Biochemist: The target is a bacterial DUF2251 domain-containing protein, with this sequence: MAARLVAEQEIRVGEPIVLEGASPTPPFAVVFEDDGDTGYFYALDTSREGNPIVDALHIYNVAGVTDRHLPSTVQIVWSADDRKAALLINGYPHAVFDFAAQRGYCRGGFPPPAPNGWTKHGHEWDDGVQELFR

The starting minibinder is: QYKEVDDSFLDDSDDEIDENGRRRKKINYDYDNPEIREKVMKKIEEIMEKQSPRLSKSVNKILDILRR

Co-folded model of the target and the binder:
Amino acid sequence: MAARLVAEQEIRVGEPIVLEGASPTPPFAVVFEDDGDTGYFYALDTSREGNPIVDALHIYNVAGVTDRHLPSTVQIVWSADDRKAALLINGYPHAVFDFAAQRGYCRGGFPPPAPNGWTKHGHEWDDGVQELFR
Amino acid sequence: QYKEVDDSFLDDSDDEIDENGRRRKKINYDYDNPEIREKVMKKIEEIMEKQSPRLSKSVNKILDILRR
Repeated sequence: MAARLVAEQEIRVGEPIVLEGASPTPPFAVVFEDDGDTGYFYALDTSREGNPIVDALHIYNVAGVTDRHLPSTVQIVWSADDRKAALLINGYPHAVFDFAAQRGYCRGGFPPPAPNGWTKHGHEWDDGVQELFR
Repeated sequence: QYKEVDDSFLDDSDDEIDENGRRRKKINYDYDNPEIREKVMKKIEEIMEKQSPRLSKSVNKILDILRR
């Protein structure tokens, strides 16, 4: 079984943009946002009432990106079971959401879990996330 | 339809510079700076409560597609 690329966009870091990537199978989706200052990745569960955002990850501060004068390619990939999503920037995995385990991972491991989010688990990166896409 | 890709995109590489001149670890997070931590925490608390206007359009599009 192979992962599926559901969204791809050339961006300039620091130019505001929102890129959505719905799972091929409802009810999950992810959203990448650069708000002009900071980059974020959000997990959405559309089966829940109210705000569907259940988790949020910090991806970058624009001021901390040294090559932002060059365009970057952002991709969103879903695992074969449609329940894990990865955010790639220039082919490098920056974040993963695992909707089956209700857990997010990012390279900075930040923020701590939100009190109104889906988990009490921290967001520290774990190289074992590679196995979620096999 | 979705484009299938193999799972090689998750292989970690020690290369610091890719073929396009991009550093593999190009991001300075600076979490030791309390102003950075507070700014990020505040944004995420706001987003977890409700989306910004820019984000709400994309979220509403997703809701329309997936809540059928």

Structural biologist: All the structures and binding outcomes we discuss are computed, not measured.

Biochemist: The first step is V40A, in the binder's first helix. What happens?

Structural biologist: It is expected to make little difference. Valine touches the target's H58 and F110, while the shorter alanine reaches only F110. Losing H58 here seems tolerable, and the starting design remains the reference.

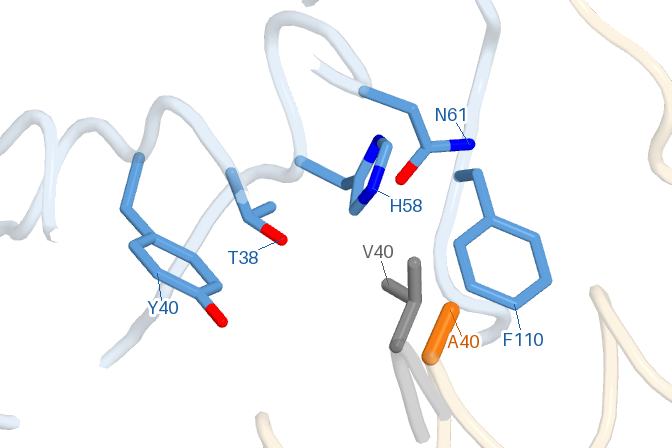
V40A near target H58 and F110, with the old side chain gray, the new one orange and target residues blue. In every panel, a dashed line is a polar contact in that particular model; a bond that most other predictions lack is treated as absent in the text.

Biochemist: What about F9I, in the long N-terminal loop?

Structural biologist: That is expected to help, and becomes the reference. Phenylalanine lies against the target's A3, V77, L88 and F133; isoleucine keeps V77 and L88. Nearby, binder L10 gains target A86, and binder D11 forms a salt bridge with target R134. Perhaps the smaller hydrophobic side chain lets its neighbors settle better.

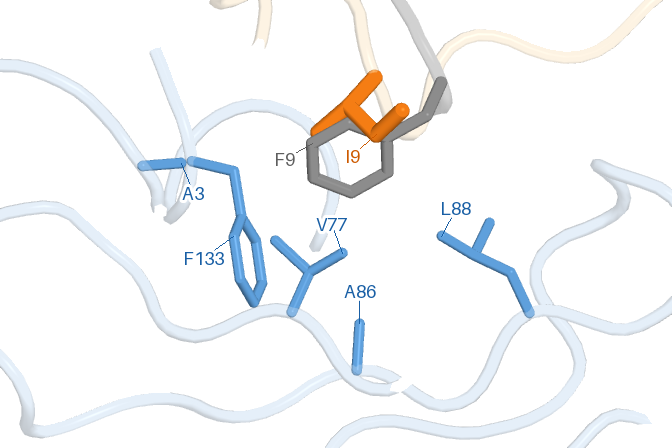
F9I with target A3, V77, A86, L88 and F133.

Biochemist: And I47V, in the first helix?

Structural biologist: No real change is expected. Valine is a carbon shorter but still meets the target's Y42 and I53, and the backbone hydrogen bond to target N51 survives. The reference keeps isoleucine.

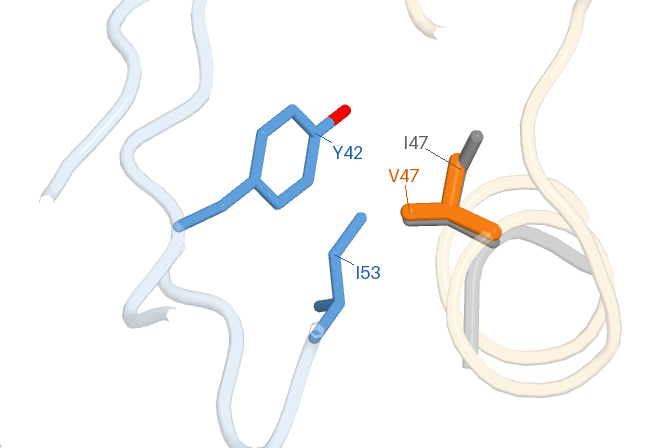
I47V with target Y42 and I53.

Biochemist: How do D7S, Y29F and R54K fare together?

Structural biologist: They are expected to be about neutral, so none is kept. Binder residue 7 trades contact with target R134 for hydrogen bonds to target M1. F29 retains the tyrosine's contacts with target H58, R107 and G108, though its hydroxyl is gone. In the second helix, K54 stays beside target V18 but lacks arginine's salt bridge to E33. Gains and losses may cancel.

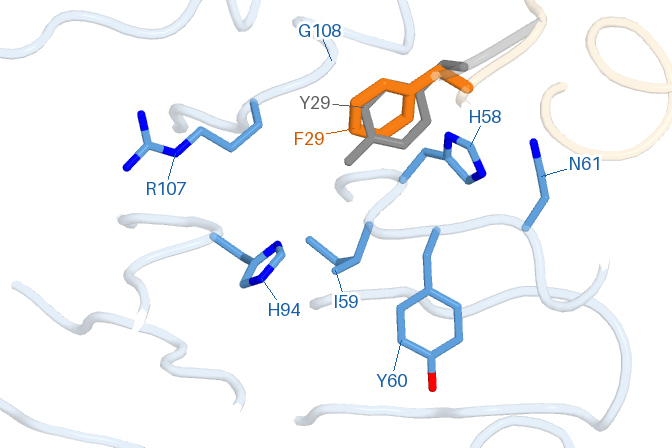
Y29F with target H58, I59, N61, R107 and G108.

Biochemist: What do K3R and E4D do at the N-terminus?

Structural biologist: The pair is expected to neither help nor hurt, and the reference stands. Both preserve charge. Binder residue 3 keeps its backbone pairing with target L5, and residue 4 still touches target A2. Arginine adds a salt bridge to target E8, without evident benefit.

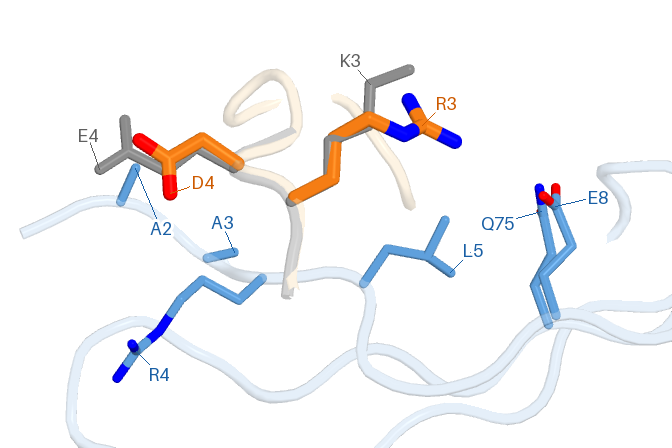
K3R and E4D with target A2, L5 and E8.

Biochemist: Next come R37K, K50G and K61R.

Structural biologist: This combination is expected to help, and all three enter the reference. The local contacts hardly explain it: binder residue 37 still meets target F110, residue 50 only grazes target N51, and residue 61 keeps its salt bridge to target E20. Binder M48 does gain contact with target I53 and a backbone hydrogen bond to N116. Glycine might ease the turn between the helices, but no edit can be singled out.

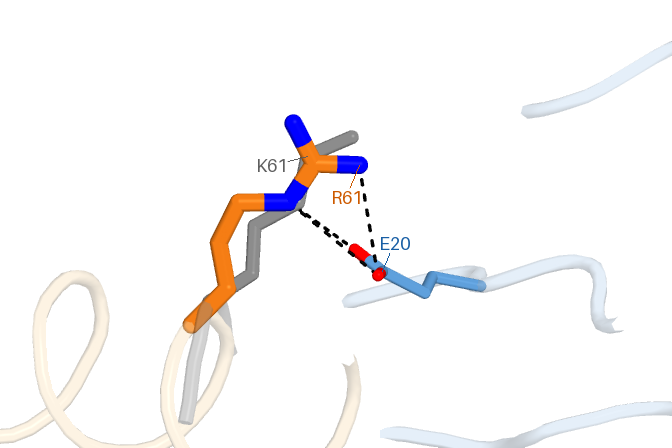
K61R with target E20.

Biochemist: What about K43H with M48W, both in the first helix?

Structural biologist: They are expected to hurt and are dropped. Lysine forms salt bridges with the target's E33 and D35, where histidine, usually uncharged, offers only hydrogen bonds. Tryptophan covers much of methionine's patch, including target I53, V54 and A114, but the backbone hydrogen bonds to N51 and N116 disappear. Farther off, binder D12 loses its salt bridge to target R107. Lost charge or excess bulk could be responsible.

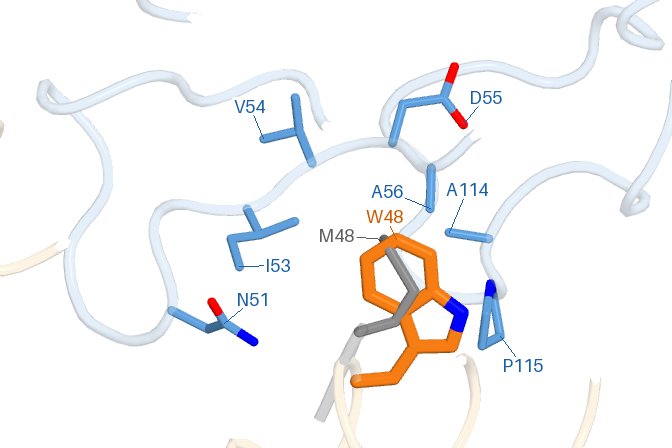
M48W with target N51, I53, V54, A114 and P115.

Biochemist: And Y29N, K37L and V40H?

Structural biologist: These are expected to hurt, so the reference is unchanged. Asparagine hydrogen-bonds to the backbone of target N61 but gives up the tyrosine ring's contacts with R107 and G108. Leucine keeps target F110. Histidine retains valine's partners and adds hydrogen bonds to target Y40, H58 and N61. Those bonds may not repay burying a polar group or losing the ring, though the effects can't be separated.

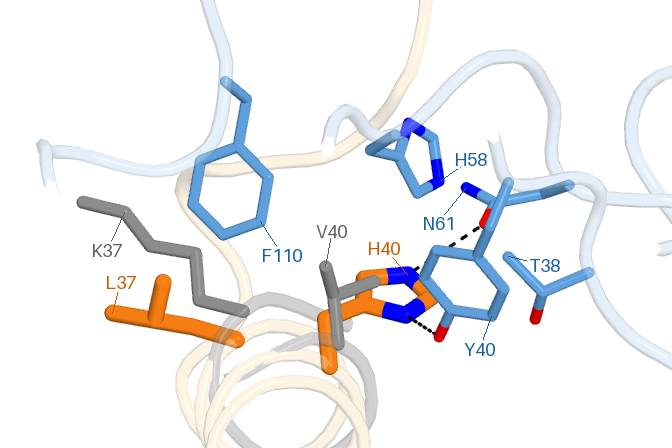
V40H and K37L with target T38, Y40, H58, N61 and F110.

Biochemist: How about E4I, R24Q and R61H?

Structural biologist: The expected effect is negligible, and none is adopted. Isoleucine loosens the contact with target A2, and binder residue 24 only skims target Y92 before and after. Histidine replaces the salt bridge to target E20 with a hydrogen bond, which suggests that a full charge at binder position 61 is dispensable.

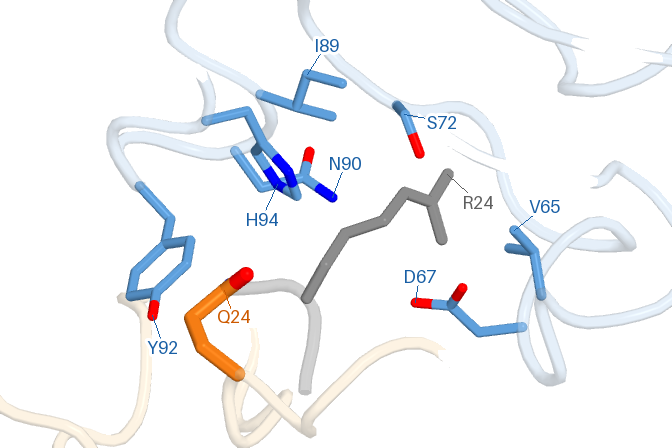
R24Q with target D67, N90, Y92 and H94.

Biochemist: What does R24K do alone?

Structural biologist: Again, no change is expected, and arginine stays. It brushes the target's D67, N90, Y92 and H94, while lysine brushes just Y92. Such glancing contacts probably contribute little.

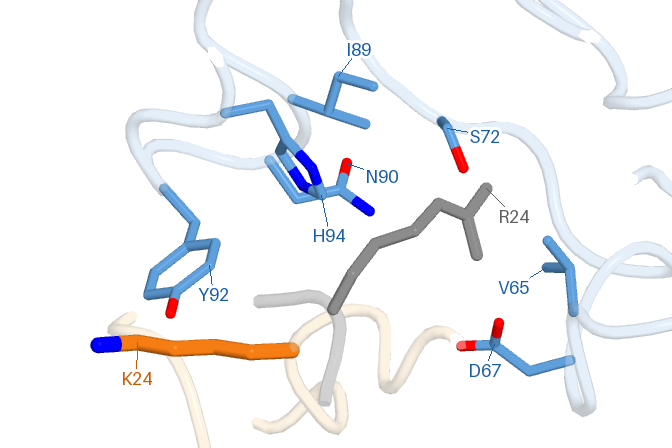
R24K with target D67, N90, Y92 and H94.

Biochemist: And K25M, next along that loop?

Structural biologist: Methionine is expected to help, and joins the reference. Lysine has no lasting contact with the target, whereas methionine nestles among its V13, Y60, V65 and I89. A flexible, uncharged side chain suits that hydrophobic pocket. It seems to anchor the loop too, since binder R23 and K26 gain backbone hydrogen bonds to target N90 and T66, respectively.

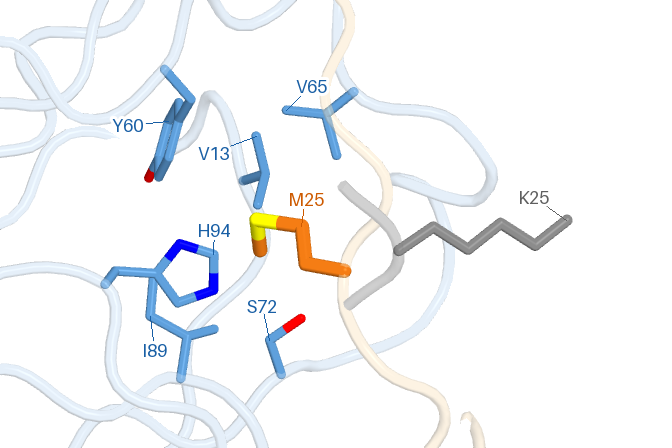
K25M with target V13, Y60, V65 and I89, the old binder laid onto the new pose.

Biochemist: What happens with V5I, near the N-terminus?

Structural biologist: It is expected to leave things much as they are, so valine remains. Isoleucine preserves the backbone pairing with target A3 and also reaches L5 and V77. The backbone bond may matter more here than extra side-chain contact.

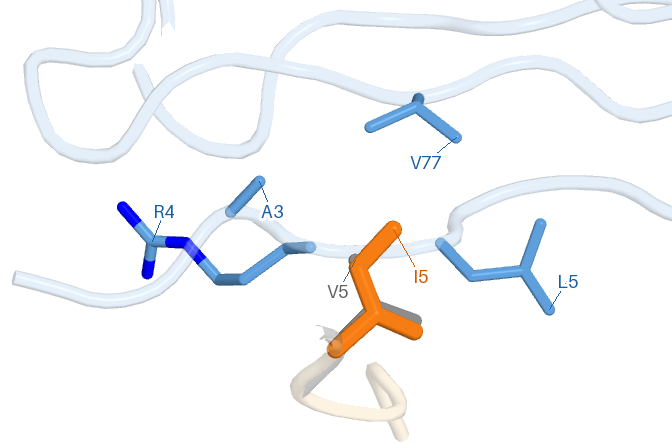
V5I with target A3, L5 and V77.

Biochemist: What about Y31F, before the first helix?

Structural biologist: No appreciable change is expected, and tyrosine is retained. Removing the hydroxyl costs a hydrogen bond to target H58, and contact with G108 also goes. The ring still rests against H58 and F110, which is probably its main job.

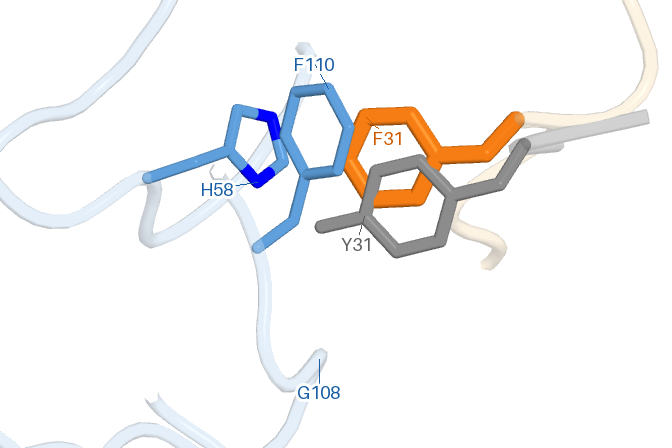
Y31F with target H58, G108 and F110.

Biochemist: How does R22Q with V40I turn out?

Structural biologist: Together they are expected to help, and both pass into the reference. In the loop, glutamine gives up arginine's hydrogen bond to target T73 but stays against N90. Isoleucine meets the same target H58 and F110 as valine and may fill the space better. Still, alanine there made little difference, and neither edit appears alone, so the cause is uncertain.

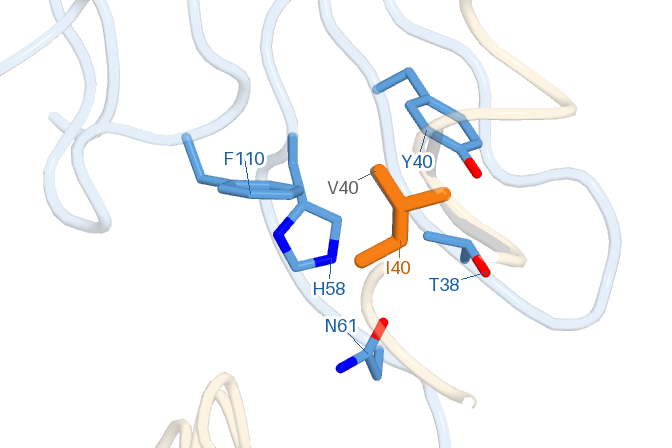
V40I with target T38, Y40, H58 and F110.

Biochemist: Now K3R and E4D return, along with S58G.

Structural biologist: This set is expected to hurt and is discarded. Binder residues 3 and 4 keep their contacts with target L5 and A2. Glycine, however, loses serine's hydrogen bond to target E20 and can destabilize the second helix. Since the other two were neutral on an earlier reference, S58G is the likeliest cause.

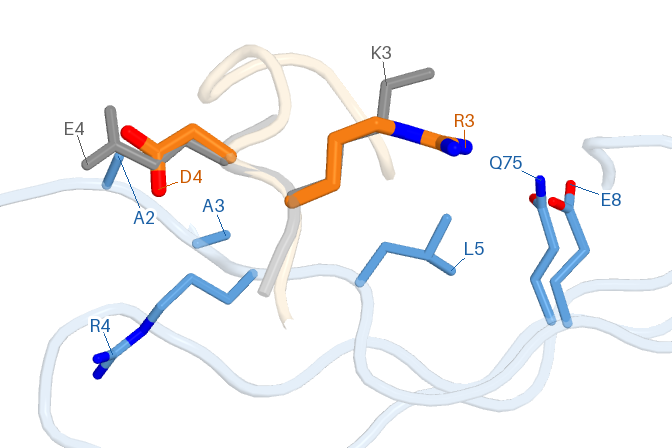
K3R and E4D with target A2, L5 and E8.

Biochemist: And R54H with L55T, in the second helix?

Structural biologist: They are expected to hurt badly, and neither is kept. Arginine forms a salt bridge with target E33 and a hydrogen bond to the backbone of D34; histidine makes neither. Leucine lies against target V18, E33 and Y42, while the small, polar threonine hydrogen-bonds to the latter two and loses V18. Binder S58 also lets go of target E20. The R54K combination lost the same salt bridge without evident harm, so losing leucine may matter more, though that isn't isolated.

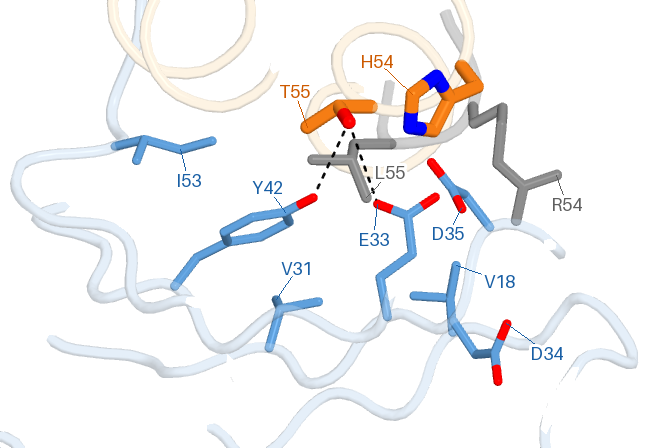
L55T and R54H with target V18, E33, D34, D35 and Y42.

Biochemist: What does Y31F do on the current reference?

Structural biologist: Once more it is expected to be neutral, and tyrosine stays. The hydrogen bond to target H58 goes, but the ring holds H58, G108 and F110. The hydroxyl again looks optional.

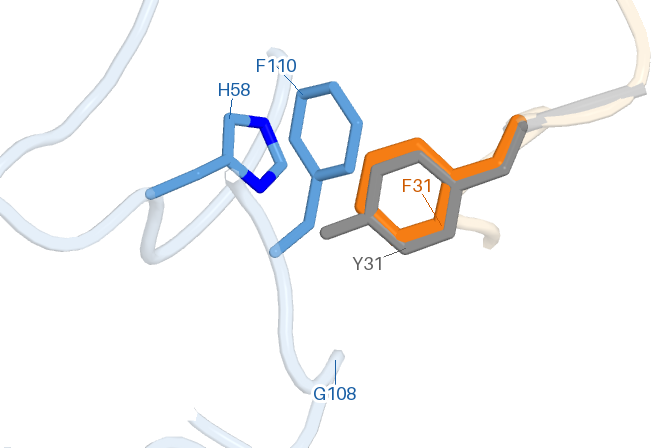
Y31F with target H58, G108 and F110.

Biochemist: Which design is best overall?

Structural biologist: The one carrying F9I, R22Q, K25M, R37K, V40I, K50G and K61R. It is predicted to bind far better than the start, with a confidently modelled interface. Its sequence is: QYKEVDDSILDDSDDEIDENGQRRMKINYDYDNPEIKEKIMKKIEEIMEGQSPRLSKSVNRILDILRR

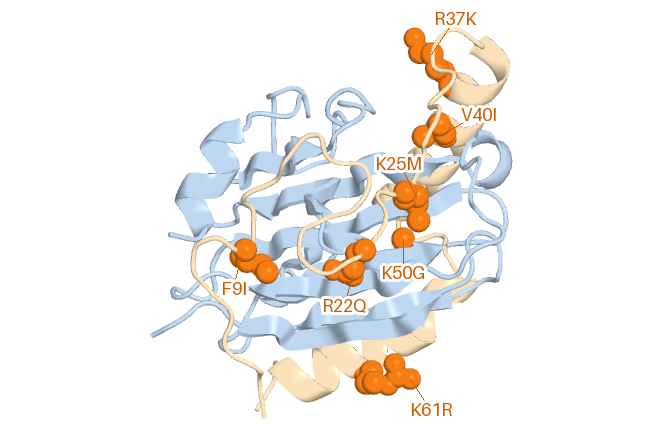
The final complex, with the target pale blue, the binder pale orange and side chains that differ from the start as orange spheres.

Biochemist: So what does this target want from a binder?

Structural biologist: The predictions favor an extended loop held by backbone hydrogen bonds and hydrophobic anchors, followed by two helices. The clearest single gains are binder I9, beside target V77 and L88, and binder M25, in the pocket formed by target V13, Y60, V65 and I89. Aromatic rings suit binder positions 29 and 31, along target R107, G108 and F110, with hydroxyls apparently optional.

In the helices, they favor aliphatic side chains at binder positions 40, 44, 47, 48 and 55, against a target surface that includes F110, Y40, Y42, I53 and V18. Positive residues at binder positions 43 and 54 complement target E33 and D35, and binder S58 supplies a hydrogen bond to target E20. Binder positions 3, 4 and 24 seem tolerant.

The predictions disfavor combinations that put polar residues at binder positions 29, 40 or 55, histidine at 43 or 54, tryptophan at 48 or glycine at 58, though each warning comes from grouped edits. New hydrogen bonds don't appear to make up for lost hydrophobic contact or charge pairing.